Side-chain replacements in a nanobody modelled against DNA-deoxyinosine glycosylase

The target is a gammaproteobacterial DNA-deoxyinosine glycosylase, with the sequence MAHVRGFPPISRPDARLLILGSMPSRESLARQQYYAHPRNGFWPILTALLEIDADSYAGRTAQVVRRGVAIWDVLQACYRSGSLDSAIDERSIVANDFPGFYRRHPRIRRVFFNGAKAESVYRRHVLPVLSGRAAGLPLQRLPSTSPAHAGMSLERKTAAWGDILPHLLVPGDDTR

The starting binder is a 112-residue nanobody (VHH), with the sequence EVQLVESGGGLVQAGGSLRLSCVASGITISGKFMAWYRQPPGNERDWVATIHGDLTFYADSVKGRFTVSRDNAKNTLYLQMNSLEPEDTATYYCWDLKGEIWGQGTLVTVSS

Folding the sequences together gives this model.
Amino acid sequence: MAHVRGFPPISRPDARLLILGSMPSRESLARQQYYAHPRNGFWPILTALLEIDADSYAGRTAQVVRRGVAIWDVLQACYRSGSLDSAIDERSIVANDFPGFYRRHPRIRRVFFNGAKAESVYRRHVLPVLSGRAAGLPLQRLPSTSPAHAGMSLERKTAAWGDILPHLLVPGDDTR
Amino acid sequence: EVQLVESGGGLVQAGGSLRLSCVASGITISGKFMAWYRQPPGNERDWVATIHGDLTFYADSVKGRFTVSRDNAKNTLYLQMNSLEPEDTATYYCWDLKGEIWGQGTLVTVSS
Repeated sequence: MAHVRGFPPISRPDARLLILGSMPSRESLARQQYYAHPRNGFWPILTALLEIDADSYAGRTAQVVRRGVAIWDVLQACYRSGSLDSAIDERSIVANDFPGFYRRHPRIRRVFFNGAKAESVYRRHVLPVLSGRAAGLPLQRLPSTSPAHAGMSLERKTAAWGDILPHLLVPGDDTR
Repeated sequence: EVQLVESGGGLVQAGGSLRLSCVASGITISGKFMAWYRQPPGNERDWVATIHGDLTFYADSVKGRFTVSRDNAKNTLYLQMNSLEPEDTATYYCWDLKGEIWGQGTLVTVSS
């Protein structure tokens, strides 16, 4: 069982939507990059949906935030015996500071979960400490992009992840 | 020069139908992220529908009544609006995400 710590969100203050995983994988922690495993579908899916034309991680994340997307994880720290969400020790969970995050990102209108674990830990550990607008944000689970989620093809995952498209930042709309 | 030109708006009675067109020039719309927005009088623009490749998405208020589509040969985006309600009254705009381009808008008025 190893103690793992997440890392900072990728965001701008004008973000319109938030995508949450549970905790970074071993490869992501080693590379200090979200969804770094070569077989993770996250970047292929996001690149296709957002028409991103950058090859580097820094280029991809820059274009993601321009579209009003924030990327983070629910968990700040936990003990885990492997790289999978199923190996997380539930008693050890420390969630990230979501009240502070939502104060710094007042324009977020919807939260998407990359997989079931992200949703379950958010509902159990984050929702109870939220109030006002943040507590009322629409929540939606998307099929996990993890290579361990092998029951759905990349094509079908991409179709399901298309649900983020209506919520992207639209230039000239940010005055609301 | 890149332009998006909406047409097909007008006055229609509640329960009626209209088809809006958005003709693109200077870009090819095939496969692109394209959207329809509407601005009710005195209000902000609201999202209506999105098409991206084969994927289509609709605001809850228009689901089952509106259909977005495109004709690649005519480089034209469509919005078929059925069972129109007075709350559908707005100026309708098409939007190209990649180019960050709005059309000029077409007014739809639904009378009771």

The target site comprises helical residues A48–L50, R66, R67 and a stretch from E155 to P166, together with loop residues including E51, D53, V170 and P171. Initially, the binder's CDR1 and CDR2 lie mainly against the helices, its CDR3 reaches the charged residues, and framework aromatics cover target P166, V170 and P171. Numbering is sequential along each chain and follows no antibody scheme. All structures and binding effects described here are predictions, not measurements. Each mutant is compared with the parent, the best design up to that point.

Predicted binding of the target after F33→N improves greatly. In CDR1, the phenylalanine rests against target L165. The asparagine instead hydrogen-bonds to the backbone of target L49 and lies against target E51, to which its own backbone also bonds. Binder E100 gains a salt bridge with target R67 as well. A small amide appears to suit this spot because it can pair with backbone groups that a phenyl ring cannot satisfy. N33 is carried forward.

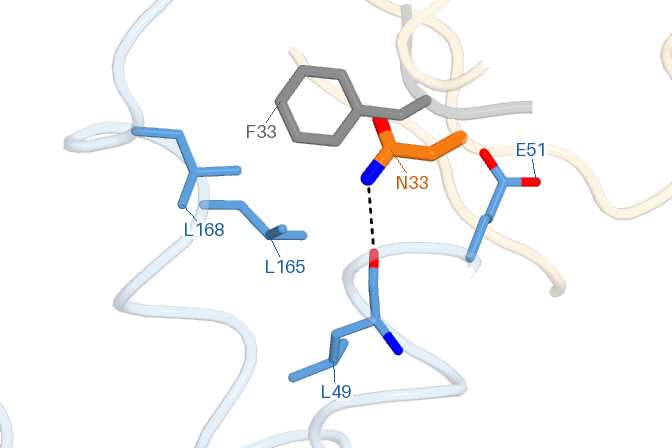
F33→N near target L49, E51 and L165, with the old side chain in gray, the new one in orange and target residues in blue. Dashes in these pictures mark polar contacts in a single prediction; the text goes by what most predictions agree on, which may be fewer bonds.

Bearing L55→F, the binder is predicted to bind less strongly. This CDR2 leucine lies against T158 and A159 on a target helix, whereas the phenylalanine keeps A159 and exchanges T158 for E155. That small shift does not clearly explain the loss, and the parent retains L55.

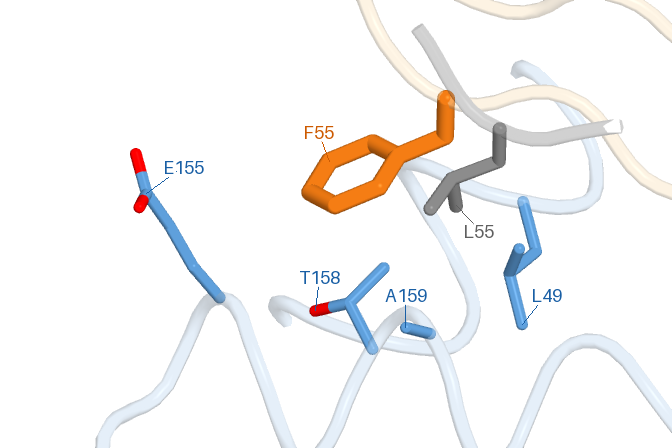
L55→F beside target E155, T158 and A159.

As a variant of the parent, K98→E is a far weaker binder in the prediction. The CDR3 lysine lies along target E51 and forms a salt bridge with target D53. The mutant cannot be placed reliably on the target, so its contacts are unknown. Repulsion is the likely cause, since the replacement directs a carboxylate toward two others. K98 stays.

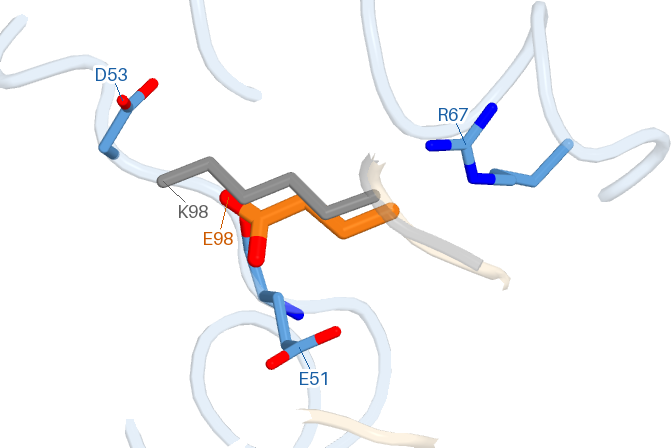
K98→E, overlaid on the parent's pose, with target E51, D53 and R67.

With H52→V, predicted binding goes up. The CDR2 histidine contacts target A48 and L49 and hydrogen-bonds to the A48 backbone. Valine only grazes these two residues, but binder N33 now makes its own hydrogen bond to the backbone of target A48. The smaller side chain may leave room for the asparagine to take over that bond, which would explain a gain despite less direct contact. V52 joins N33 in the parent.

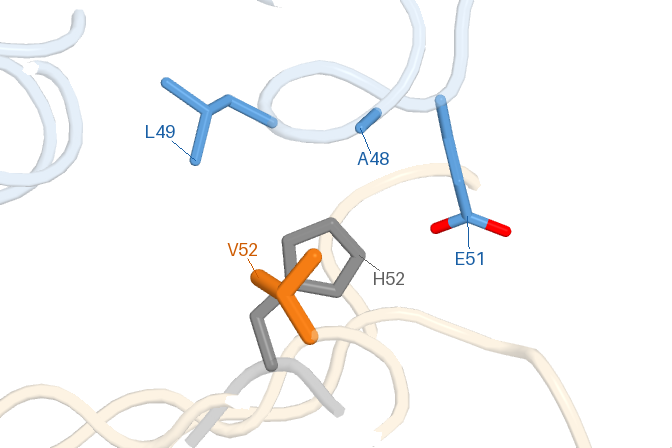
H52→V near target A48, L49 and E51.

The effect of E100→V is to reduce predicted binding sharply. This CDR3 glutamate forms salt bridges with target R66 and R67 and also rests against R67 and P171. Valine has no lasting contact with the target, and binder L97 loses its backbone hydrogen bond to target R67. Removing the only charge that this position offers to the arginine pair probably loosens the surrounding loop. The replacement is dropped.

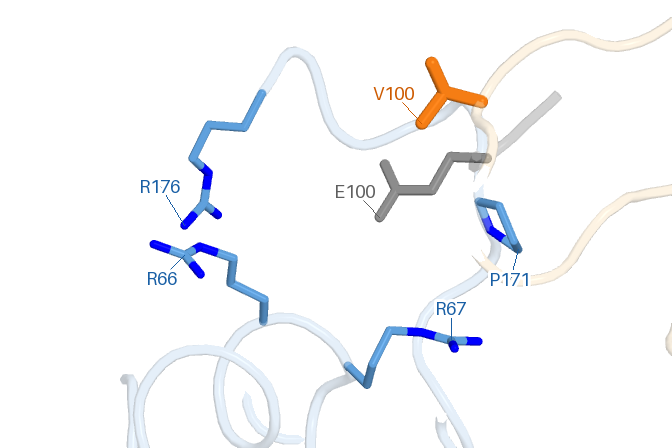
E100→V with target R66, R67 and P171.

Modelled binding after N33→K deteriorates severely. The parent's asparagine bonds to the backbone of target A48 and L49 and engages target E51. Lysine reaches instead to the backbone of target T47 and lies against A48. In CDR3, binder L97 gives up its contact with target L50 and its backbone bond to R67, and touches E51 instead. A close approach of like charges between binder D96 and target E51 disappears, but evidently does not compensate. Polarity alone thus seems insufficient at position 33, where the short reach and bonding geometry of asparagine probably matter. N33 is kept.

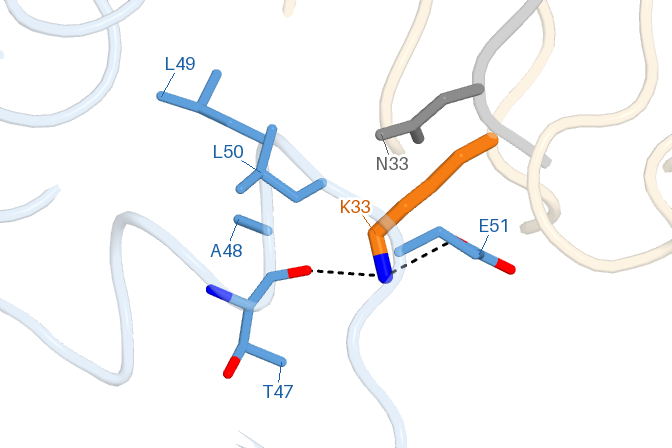
N33→K beside target T47, A48, L49 and E51.

Carrying E100→M, the binder is expected to bind less strongly. Methionine preserves the contact with target P171 but can form neither arginine salt bridge. Binder V52 gains contact with target L49, while binder F57 loses it and binder L97 no longer nestles against target L50 and R67. A side chain of similar length apparently cannot stand in for the charge, and the parent is unchanged.

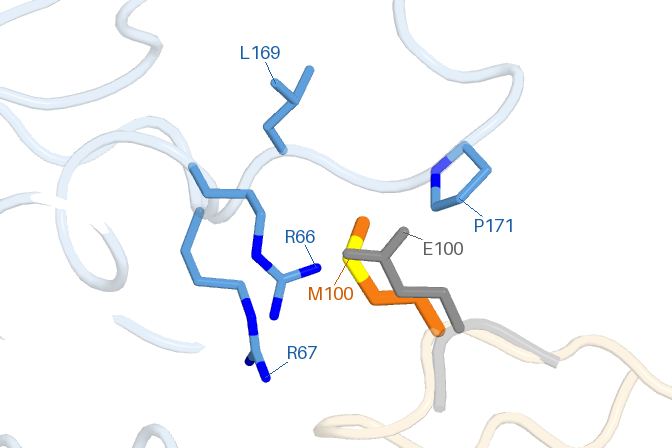
E100→M with target R66, R67 and P171.

Relative to the parent, T56→L is predicted to be about equally effective. Neither threonine nor leucine at this CDR2 position touches the target consistently, so the added hydrophobic surface presumably has nothing to bury against. T56 remains.

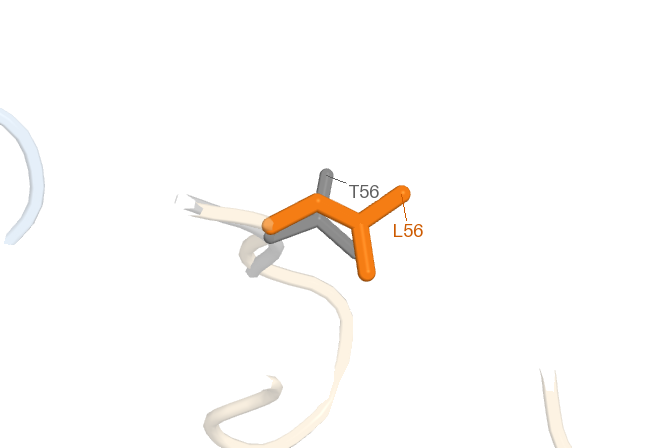
T56→L, with no target residue near enough to be drawn.

With L97→R, computed binding goes down steeply. The CDR3 leucine sits against target L50 and R67, with a backbone hydrogen bond to the latter. Arginine makes only glancing contact with target L50 and E51, and binder E100 loses its salt bridge to target R67. A positive charge is plausibly ill suited to a position between a leucine and another arginine, even with acidic residues nearby. The mutant is set aside.

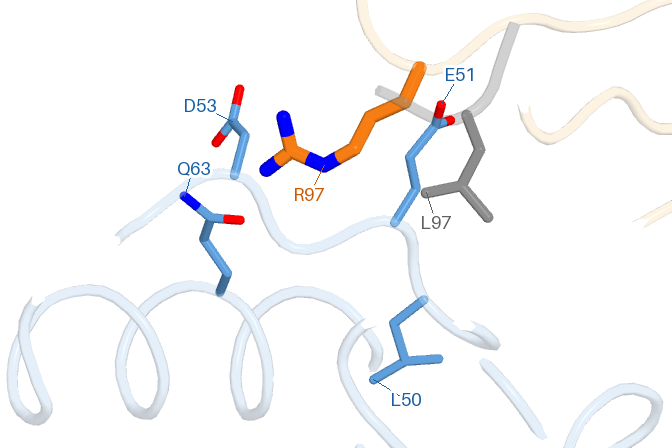
L97→R near target L50, E51 and D53, with the parent overlaid on the mutant's pose.

The replacement G53→D reduces predicted binding. This CDR2 position has no persistent target contact as either glycine or aspartate, so the contacts do not account for the result. Glycine may permit a loop conformation that aspartate disfavors, but this is conjecture. The binder keeps G53.

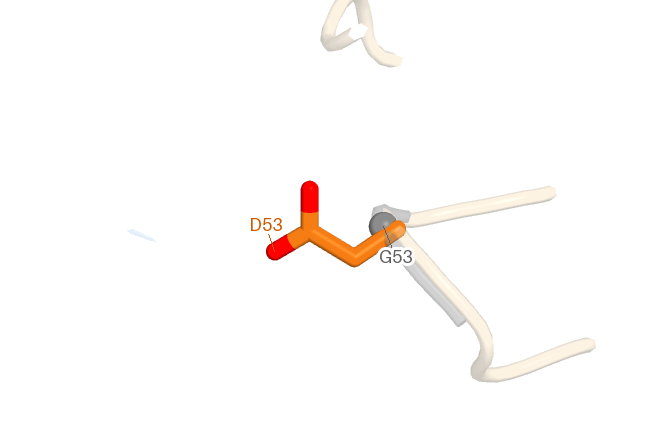
G53→D in the binder, with no target residue within drawing range.

Predicted binding after F57→L deteriorates greatly. The CDR2 phenylalanine spans target L49, A159, G162 and L165, and of these leucine reaches only G162. Further away, binder Y37 loses target V170 and binder L97 loses its packing against target R67. Alanine and glycine leave a shallow patch on the helix, which a broad, flat ring probably covers better than a branched aliphatic group. F57 is retained.

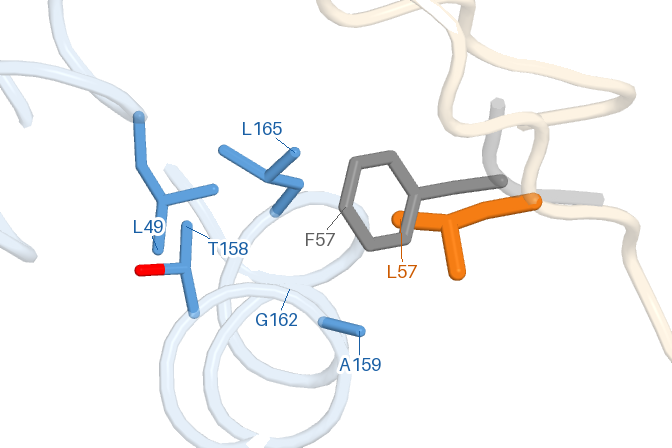
F57→L against target L49, A159, G162 and L165.

Bearing E100→A, the binder is modelled as binding less strongly. Alanine still touches target P171, but both salt bridges are gone, as are the contacts of binder L97 with target L50 and R67. The shared cost of valine, methionine and alanine points to the missing carboxylate. Valine, the most damaging, is also the only one to lose P171. E100 stays in the parent.

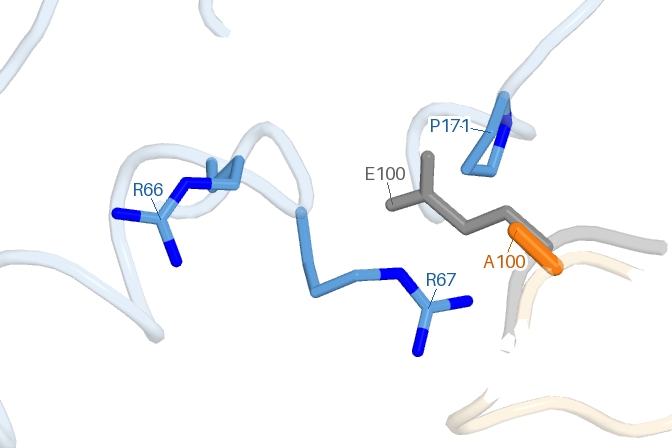
E100→A with target R66, R67 and P171.

As a variant of the parent, L55→W is a roughly equivalent binder in the prediction. Tryptophan maintains the leucine's contacts with target T158 and A159 and adds E155, without evident benefit. Its tolerance argues against bulk alone as the reason phenylalanine fared worse. The replacement is not adopted.

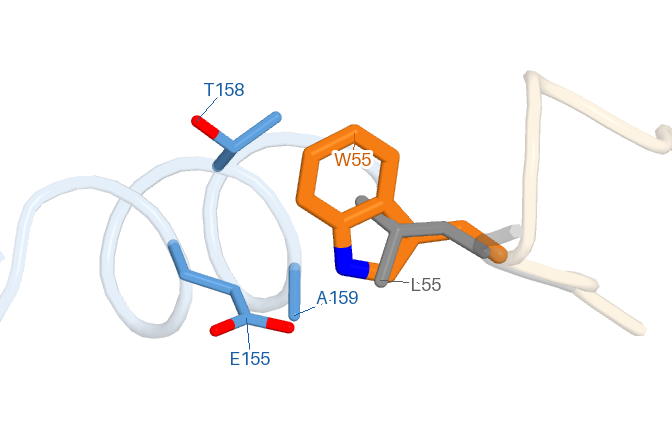
L55→W beside target E155, T158 and A159.

With K98→E, now in the parent that carries V52, predicted binding goes down sharply again. The lysine here lies against both target E51 and D53 and forms a salt bridge with D53, whereas the glutamate mutant once more has no dependable placement. The repeat supports the inference that this acidic loop disfavors a negative partner. K98 is kept.

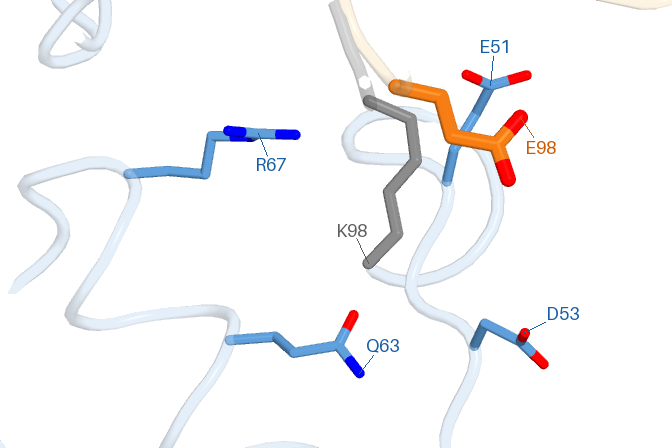
K98→E with target E51, D53 and R67.

The effect of L97→M is to boost predicted binding. Methionine preserves the contact with target L50 and the backbone hydrogen bond to target R67, although it no longer lies against R67 as leucine does. Binder V52 also settles against target A48. A flexible, unbranched, nonpolar chain may fit more easily beside L50, but the contacts alone do not establish why. M97 is carried forward with N33 and V52.

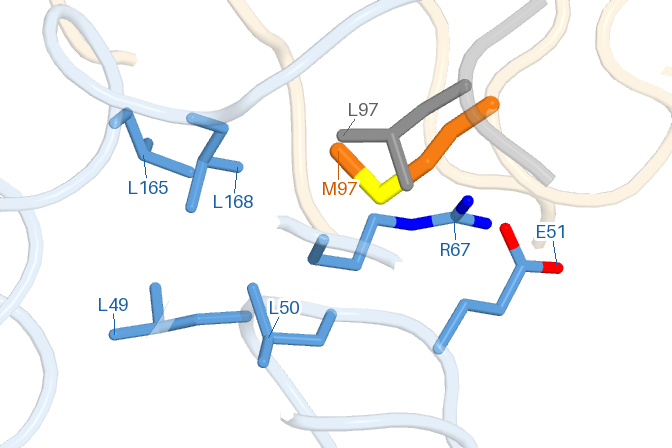
L97→M near target L50, E51 and R67.

Modelled binding after L55→P remains comparable. In this parent the leucine touches only target T158. Proline gives up that contact, while binder V52 gains one with target L49. Since both a large aromatic and a residue that stays clear of the target are tolerated, position 55 seems to contribute little. The parent keeps its leucine.

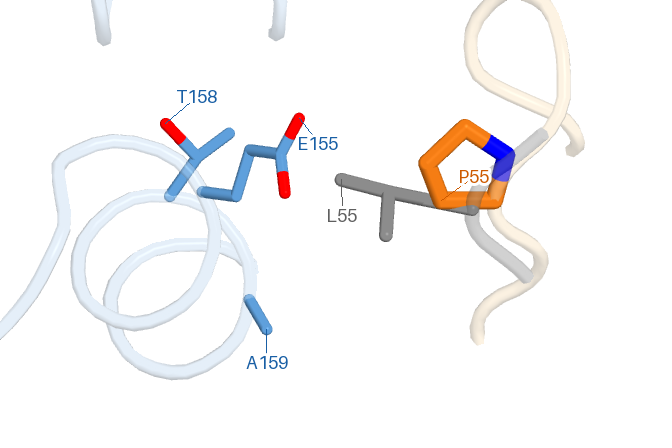
L55→P beside target E155, T158 and A159.

Bearing M97→T, the binder is predicted to bind less strongly. Threonine hydrogen-bonds to target E51 but loses the methionine's contact with L50 and backbone bond to R67. Binder K98 gains hydrogen bonds to target Q63 and the E51 backbone while no longer resting against D53, and binder E100 loses its salt bridge to target R67. The new polar bonds apparently do not repay these losses. Like arginine, threonine suggests that position 97 needs a nonpolar chain able to reach target L50. M97 remains.

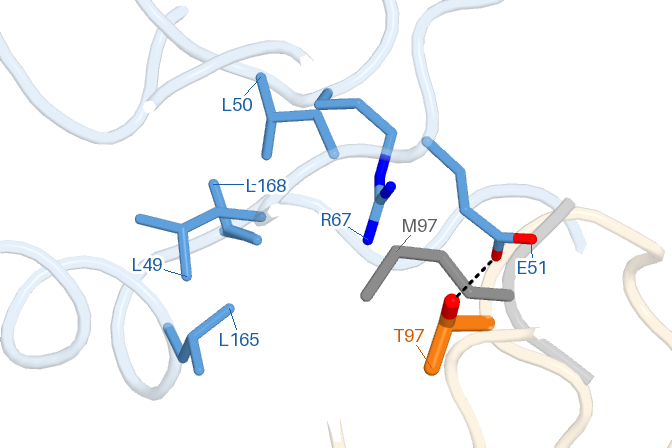
M97→T near target L50, E51 and R67.

The best design overall combines F33→N, H52→V and L97→M. It is predicted to bind far better than the starting nanobody, with a confidently modelled interface, and its sequence is EVQLVESGGGLVQAGGSLRLSCVASGITISGKNMAWYRQPPGNERDWVATIVGDLTFYADSVKGRFTVSRDNAKNTLYLQMNSLEPEDTATYYCWDMKGEIWGQGTLVTVSS

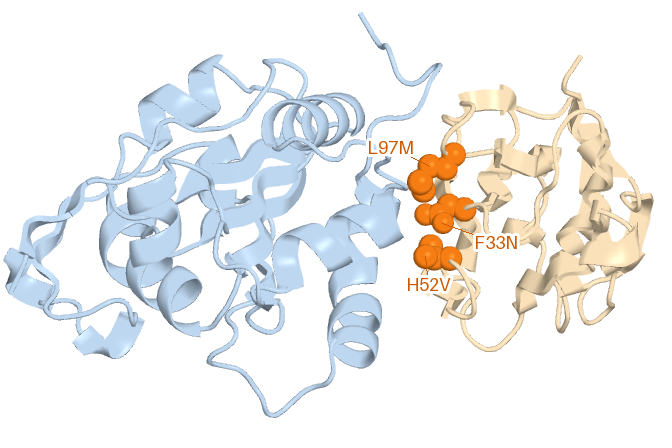
The final complex, with the target in pale blue, the binder in pale orange and side chains that differ from the start as orange spheres.

For this target, the predictions favor a binder that matches both charged patches, with lysine at position 98 facing target E51 and D53 and glutamate at 100 facing target R66 and R67. They favor a short amide at binder position 33 for the backbone of target A48 and L49, a compact valine nearby at 52, an aromatic ring at 57 over target L49, A159, G162 and L165, and a flexible nonpolar chain at 97 against target L50. Binder Y37, W47, T50, W95 and W102 cover the target's hydrophobic stretch from L165 to P171, and binder K32 forms a salt bridge with target E51, although none of these was varied. Binder positions 55 and 56 offer no predicted gain with the residues tried. The changes to avoid in the binder, by these predictions, are an acid at 98, loss of the charge at 100, lysine at 33, leucine at 57, arginine or threonine at 97, phenylalanine at 55 and aspartate in place of G53.